Engineer: The site on this DUF3990 domain-containing protein from Lactobacillus kefiranofaciens poses a mixed chemical problem: a strand with backbone groups to satisfy, hydrophobic side chains to cover, and lysines and arginines nearby.

The target is: MNKVRLYHGSNVPVYVPEIRVTYPHDFGNAFYVTSDFRQAKKWALHKAKYSGKAYVSCYTMDKEVLRYIRTLYFNQPSKKWLDLVVKCRQNKYQPNGDLIIGPVMDGRKSWISLRLYSQHKLTYEETLDRLNTHVLSDQWAFTGIRALSFLNFCEVIEV

The starting 77-residue minibinder is: MSEEMKAILAEVKEIVEKQPPVDPEEPDADQATIDRLAELARRLNEAKKAAGDESSFYYPLFDGDAGKWVVHEEPLN

The predicted pose of the binder on its target:
């Protein structure tokens, strides 16, 4: 069986994933996971600083699901990726597809740089220079309920 | 690789090359192209299965950096 393992880091276990309308992240309102356990652990530890304990919830998804859903893919930071992230974070666009996969925005400096870019105070090139240039983990944003239904819960790990 | 698969891959390449880029906010603006690439991917998978090749499968994917639909090959373990 050919499955991908996906991880969600939080201060609570997530047995049943949901698309919550709180404030949109890089790809809008979605359920966010990563294939990189270390990235999920980082998310969990960050949230645990403010409340609760650090949990990584693990899921699997059949790779064959990719045949039946619409996936938007970004291999690397790019102008198109940056412009989409800015619009989503500003609540000016909510993706209407099934799944978006791309590099994860990481760190407070990145958020400040995005604001300056959106205000036209930085060019695209200046903004990317300020963003974390280390190899970035992926993020998988399940923007549609149908795509989200293909995640199969497997376990929760306290980290 | 069968002659059928070679012909299908050549058609995929032509479609992808001729496809005008679209904005990632409008990924399904050309439904006819999406439908054709999905059909070609299905035919590639049928030809692979008929030859006993289960090492991978093909599916349509929107390449956000290029602004184009492509046919991606996903390896199986």
């Amino acid at each position: 069986m050919n499955k991908v393992r996906l991880y969600h880091g939080s201060n609570v276990p997530v047995y049943v994933p949901e698309i919550r309308v709180t404030y949109p992240h890089d790809f809008g309102n979605a359920f966010y996971v990563t294939s990189d356990f270390r990235q999920a652990k980082k998310w969990a530890l960050h949230k645990a600083k403010y409340s609760g304990k650090a949990y990584v919830s693990c899921y699997t998804m059949d790779k064959e699901v990719l045949r039946y859903i619409r996936t938007l893919y970004f291999n690397q930071p790019s102008k198109k990726w940056l412009d989409l992230v800015v619009k989503c974070r500003q609540n000016k666009y909510q993706p209407n597809g099934d799944l978006i996969i791309g590099p994860v925005m990481d760190g407070r400096k990145s958020w400040i740089s995005l604001r300056l870019y959106s205000q036209h105070k930085l060019t695209y090139e200046e903004t990317l220079d300020r963003l974390n240039t280390h190899v970035l983990s992926d993020q998988w944003a399940f923007t549609g309920i149908r795509a989200l239904s293909f995640l199969n819960f497997c376990e929760v790990i306290e980290v | 690789m069968s002659e059928e698969m070679k012909a299908i891959l050549a058609e995929v390449k032509e479609i992808v090359e001729k496809q005008p880029p679209v904005d990632p906010e409008e990924p399904d603006a050309d439904q006819a192209t999406i439908d054709r690439l999905a059909e070609l991917a299905r035919r590639l998978n049928e030809a692979k299965k008929a030859a006993g090749d289960e090492s991978s499968f093909y599916y349509p994917l929107f390449d956000g950096d290029a602004g184009k639909w492509v046919v991606h090959e996903e390896p199986l373990n």

Analyst: All structures and outcomes here are computed, not measured, so real binding may differ. At the start, the binder's first strand runs along target T71 to Y73, its loop around P24 and E25 meets target K80 and K87, and its second strand reaches target K63.

Engineer: Each round mutates the binder's parent sequence, the best design so far. How do F62Y and W69F together alter the interaction?

Analyst: The predicted interaction is diminished. In the parent, first-strand F62 makes backbone hydrogen bonds with target T71 and Y73 and rests against L72, while second-strand W69 grazes target R70. The variant cannot be placed reliably, and neither mutation can be singled out.

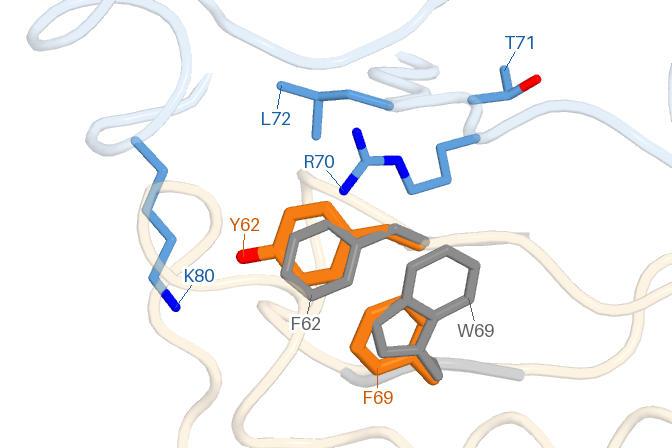
F62Y and W69F near target R70, T71, L72 and K80, with old side chains gray, new ones orange and target residues blue. Throughout, dashed lines are the polar contacts of just the one model drawn; the text goes by what most predictions agree on, which may be fewer bonds.

Engineer: Following G64A, how does the binder compare with the parent sequence?

Analyst: It is predicted to bind worse. The loop glycine makes a backbone hydrogen bond with target Y73, and with alanine no dependable complex emerges. The loop may need a backbone shape that glycine adopts more easily.

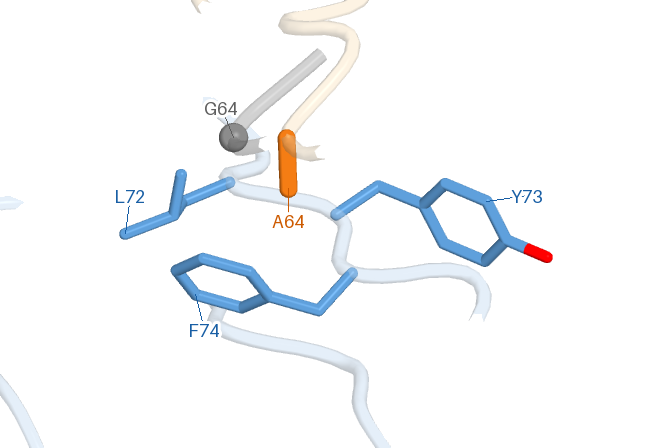
G64A overlaid on the parent's pose, near target L72, Y73 and F74.

Engineer: Would D28Q raise or lower binding?

Analyst: Neither, by prediction, so the parent stays. The loop aspartate's salt bridge to target R70 becomes a glancing contact, while binder D23 gains a bridge to target K80, possibly compensating.

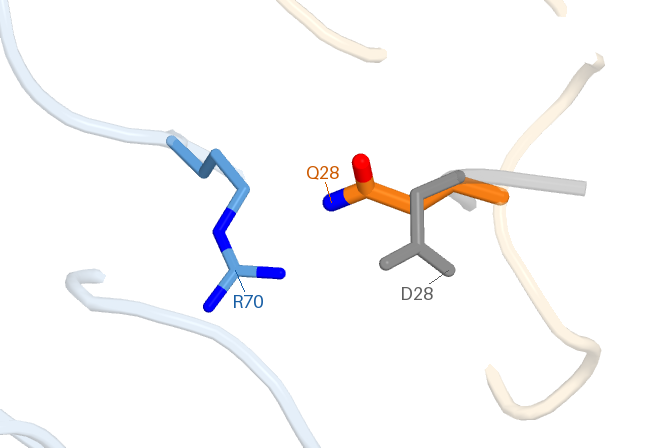
D28Q beside target R70.

Engineer: Is E74R an improvement?

Analyst: No, a predicted regression. Second-strand E74 lies against target K63 and forms a salt bridge with it. Arginine would put like charges together, which may explain why the variant has no clear binding mode.

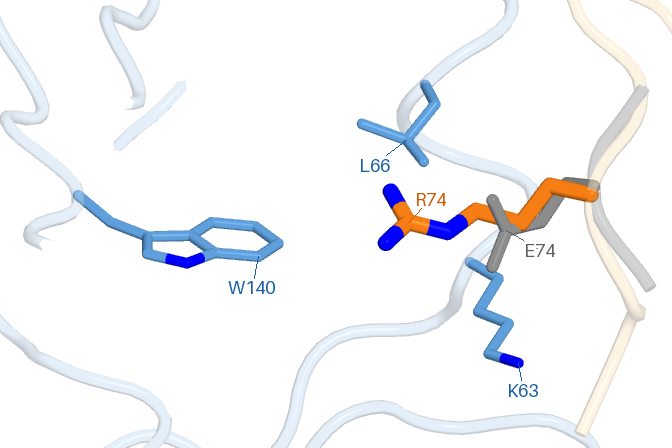
E74R overlaid on the parent's pose, near target K63, L66 and W140.

Engineer: Should I prioritize E25R?

Analyst: No, expected binding falls. This loop glutamate pairs with target K87 and contacts Y93. The variant's placement is uncertain, but repulsion between arginine and that lysine is a plausible cause.

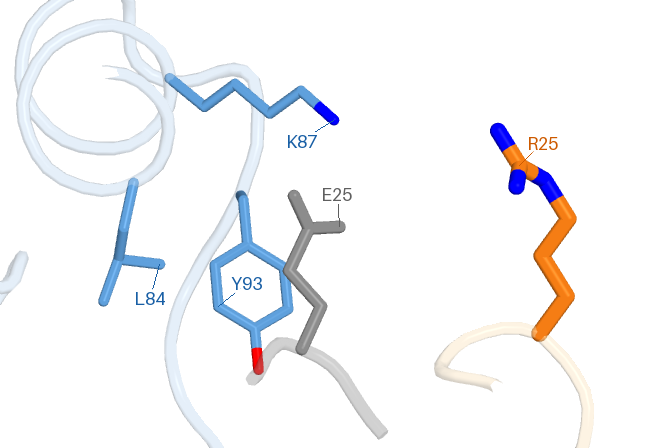
E25R overlaid on the parent's pose, near target L84, K87 and Y93.

Engineer: True or false: F57Y and the parent sequence bind about equally?

Analyst: False; the variant is modelled to bind worse, with no trustworthy pose. First-strand F57 lies against target K63, E64 and R67. The ring probably covers their hydrocarbon stems, where an added hydroxyl may fit poorly.

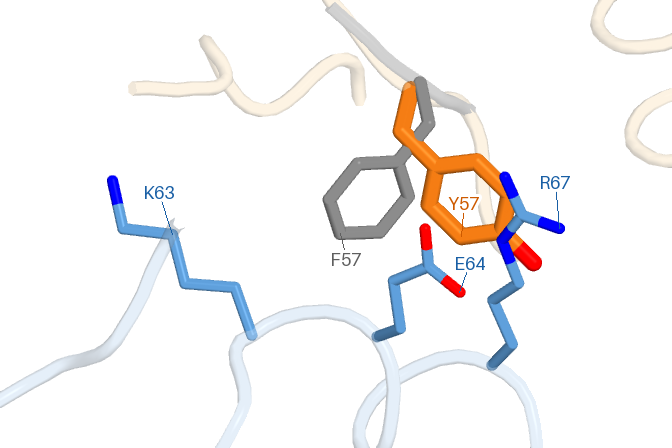
F57Y overlaid on the parent's pose, near target K63, E64 and R67.

Engineer: What does N77R do to the interaction?

Analyst: It weakens it in the prediction. The binder's last residue has no persistent target contact in the parent, and the variant does not dock convincingly, so the contacts offer no explanation.

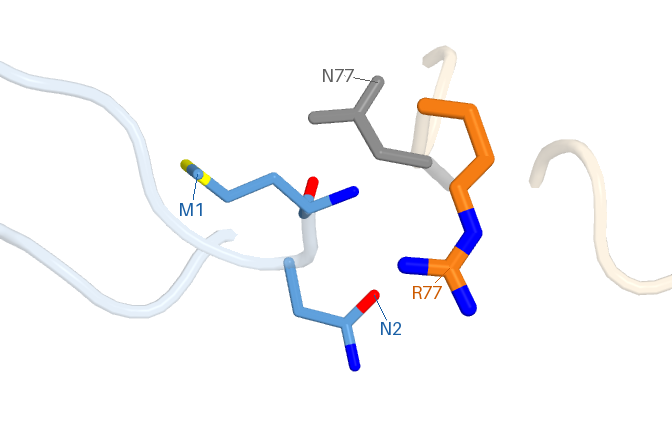
N77R near target M1 and N2.

Engineer: How does L76I compare with the parent?

Analyst: Its computed binding is worse. L76, in the binder's tail, leans on target N2, whereas the isoleucine variant has no reliable placement. Branching closer to the backbone may suit this spot less well.

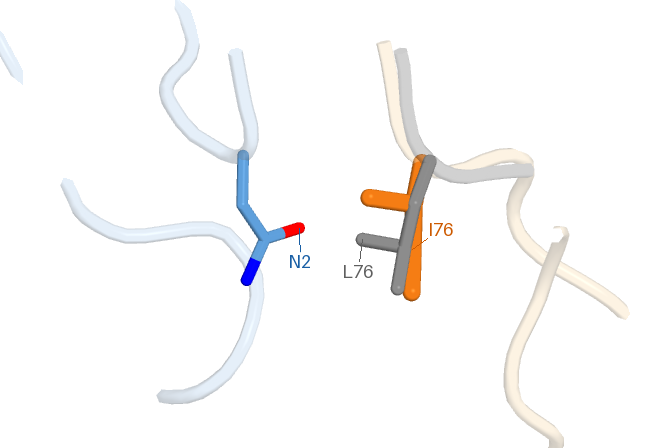
L76I beside target N2.

Engineer: Would P60A with F62Y raise or lower binding?

Analyst: Lower it, the prediction suggests. In the first strand, P60 has no lasting target contact, while F62 pairs with target T71 and Y73. The variant's pose is unresolved. F62Y appears in both pairs so far, but never alone, so its own effect is unknown.

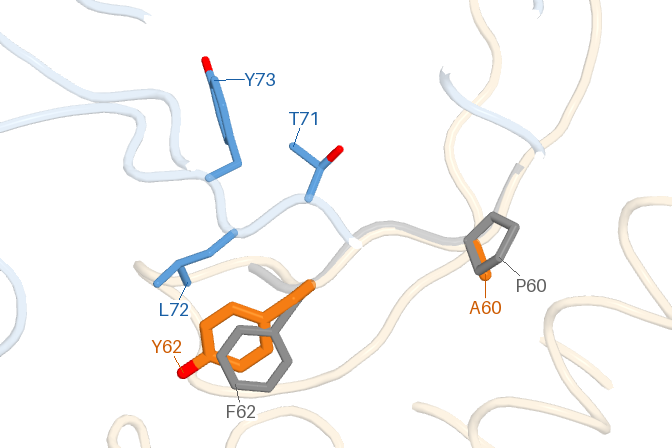
P60A and F62Y overlaid on the parent's pose, near target T71, L72 and Y73.

Engineer: Does P24A with E25Q improve binding?

Analyst: No; predicted binding is neither better nor worse, and the parent stays. In the loop, A24 keeps target L72 and F74 but loses K80. Binder Q25 gives up the salt bridge to target K87, touches L84 and Y93, and makes a backbone hydrogen bond to Y93. A neutral residue seems tolerable here, at least in this pair.

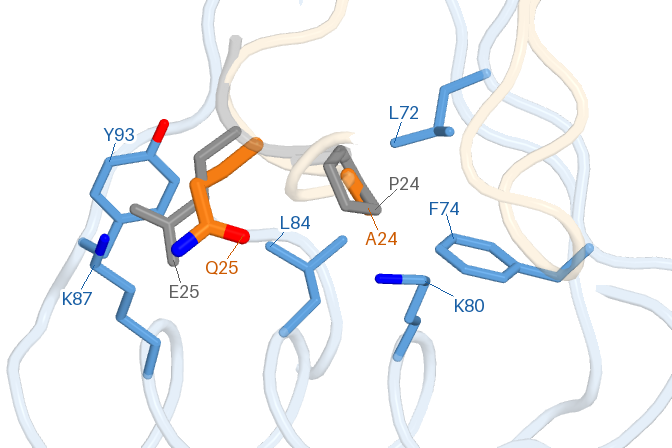
P24A and E25Q among target L72, F74, K80, L84, K87 and Y93.

Engineer: Should D23P be a priority?

Analyst: Yes, predicted binding rises greatly, and this becomes the parent sequence. Neither aspartate nor proline holds a steady target contact here, though binder E25 now reaches target L84. Proline restricts the backbone, so it may hold the loop in a shape suited to binding.

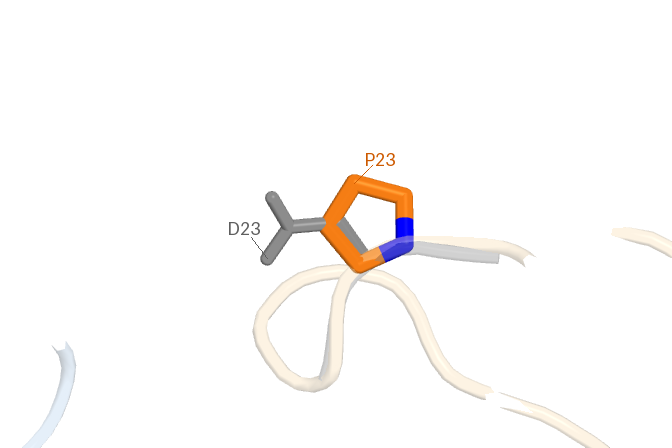
D23P, with no target residue close enough to be drawn.

Engineer: Suppose I claim that E25W with F57Q binds about as well as this parent.

Analyst: False; it is predicted to bind far worse, and no credible complex forms. Binder E25 bridges to target K87 and contacts L84 and Y93, while binder F57 covers target K63 and R67. Bulk in the loop, loss of the strand's ring, or both could be responsible.

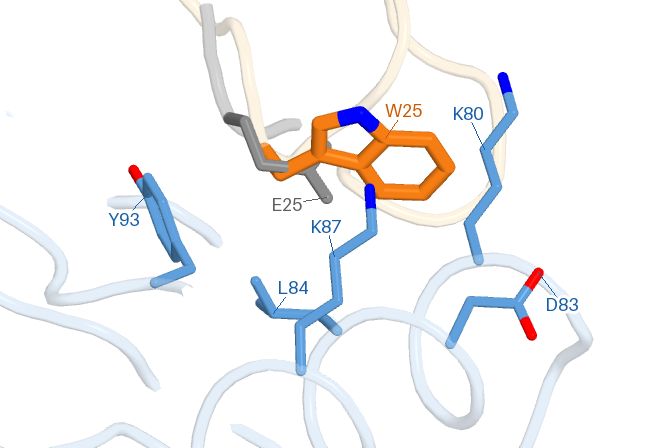
E25W overlaid on the parent's pose, near target K80, L84, K87 and Y93.

Engineer: How do P21D and F62Y alter the interaction?

Analyst: The modelled interaction is enhanced, and both are carried forward. Where loop P21 only brushes target K80, D21 forms a salt bridge. Binder Y62 keeps the backbone pairing and the contact with target L72, and adds F74.

The loop's other contacts shift: binder P24 trades target L72 for L84, and binder P27 takes up L72. Binder E25 loses target L84 and rests against K87 without the salt bridge. The credit cannot be divided, but tyrosine is evidently acceptable in this setting.

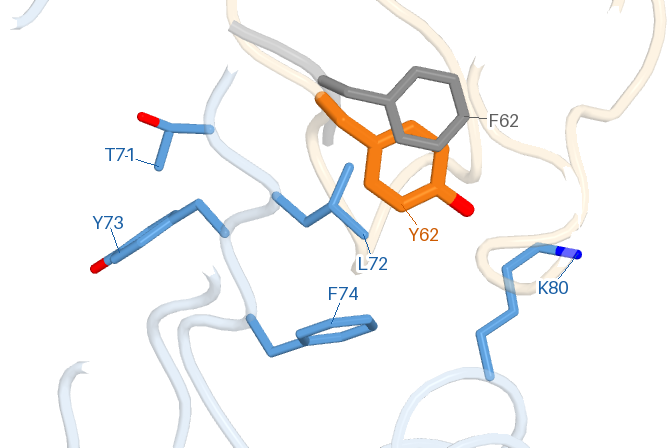
F62Y beside target T71, L72, Y73, F74 and K80.

Engineer: Following L61N and L76F, how does the binder compare?

Analyst: It is expected to bind far worse, with no settled pose. First-strand L61 sits against target T71 and Y73, and the tail's L76 against target N2 and K63. Asparagine may sacrifice hydrophobic packing and phenylalanine may crowd the tail; either could account for the drop.

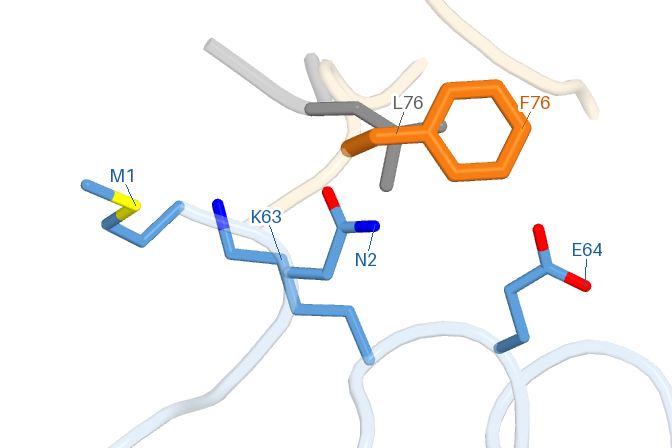
L76F overlaid on the parent's pose, near target M1, N2, K63 and E64.

Engineer: Would D21Y with N45H move binding up or down?

Analyst: Far down, by prediction. Binder Y21 still touches target K80 but cannot form the salt bridge. In the second helix, H45 presses on target R67, which N45 only skims. Elsewhere, binder E25 gains contact with target Y93, binder D35 bridges to target R70, and binder D65 makes a backbone hydrogen bond to target K80, while binder P24 loses target L84. The missing charge pair may matter, but these contacts do not readily explain so large a fall.

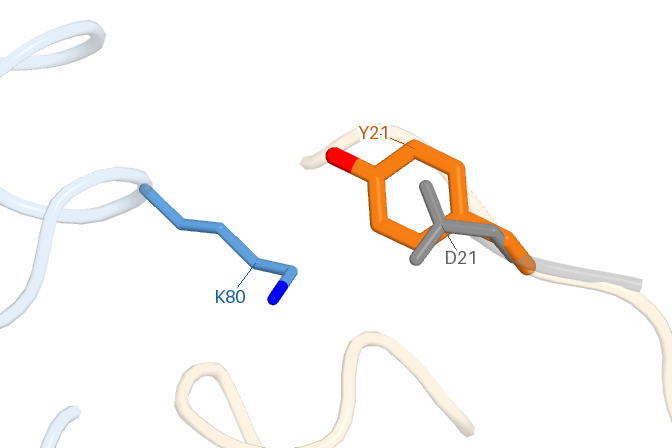
D21Y beside target K80.

Engineer: Does P60L with H72K represent an improvement?

Analyst: Yes, a predicted improvement, and both are kept. First-strand L60 settles against target R70, which proline hardly reaches, and binder N45 now rests on target R67. Neither histidine nor lysine at second-strand position 72 holds a target contact. Leucine may cover the arginine's stem and suit a strand better, though its effect is not isolated.

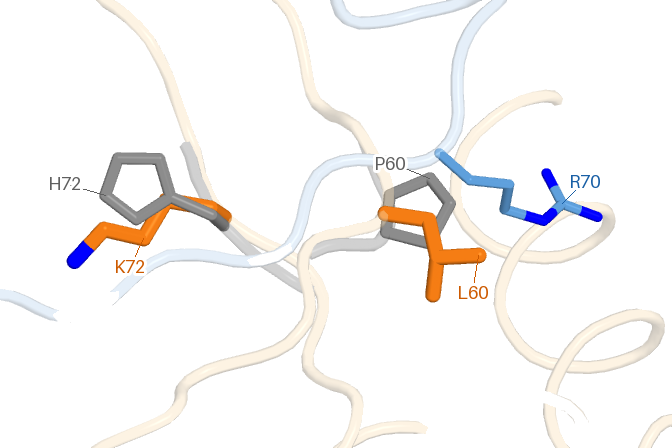
P60L and H72K with target R70.

Engineer: Which design is best overall?

Analyst: This one, carrying P21D, D23P, P60L, F62Y and H72K. It is predicted to bind far better than the start, with a confidently modelled interface in which binder E25 again bridges to target K87.

Its sequence is: MSEEMKAILAEVKEIVEKQPDVPPEEPDADQATIDRLAELARRLNEAKKAAGDESSFYYLLYDGDAGKWVVKEEPLN

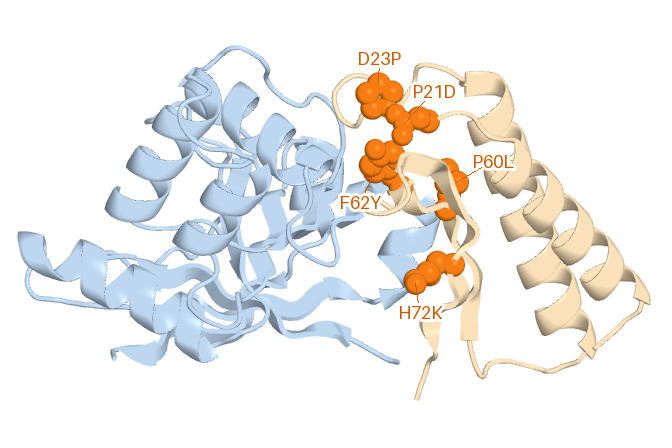
The whole final complex, with the target pale blue, the binder pale orange and side chains that differ from the start as orange spheres.

Engineer: What does this target want from a binder?

Analyst: The predictions favor backbone pairing with target T71 and Y73, through an aromatic residue at binder position 62 and glycine at 64. Alongside, they favor hydrophobic side chains: binder F57 against target K63 and R67 and, on the evidence of paired mutations, binder L60 against target R70 and binder L61 against target Y73.

They also favor acids facing the lysines, with binder D21, E25 and E74 meeting target K80, K87 and K63 respectively, although glutamine at 25 is tolerated together with P24A. The clearest single gain is proline at binder position 23, probably acting through loop shape.

They disfavor arginine at binder positions 25, 74 and 77, and even the modest changes G64A, F57Y and L76I. Large aromatics at 21, 25 or 76 and polar amides at 57 or 61 also warrant caution, though each appears only in a pair.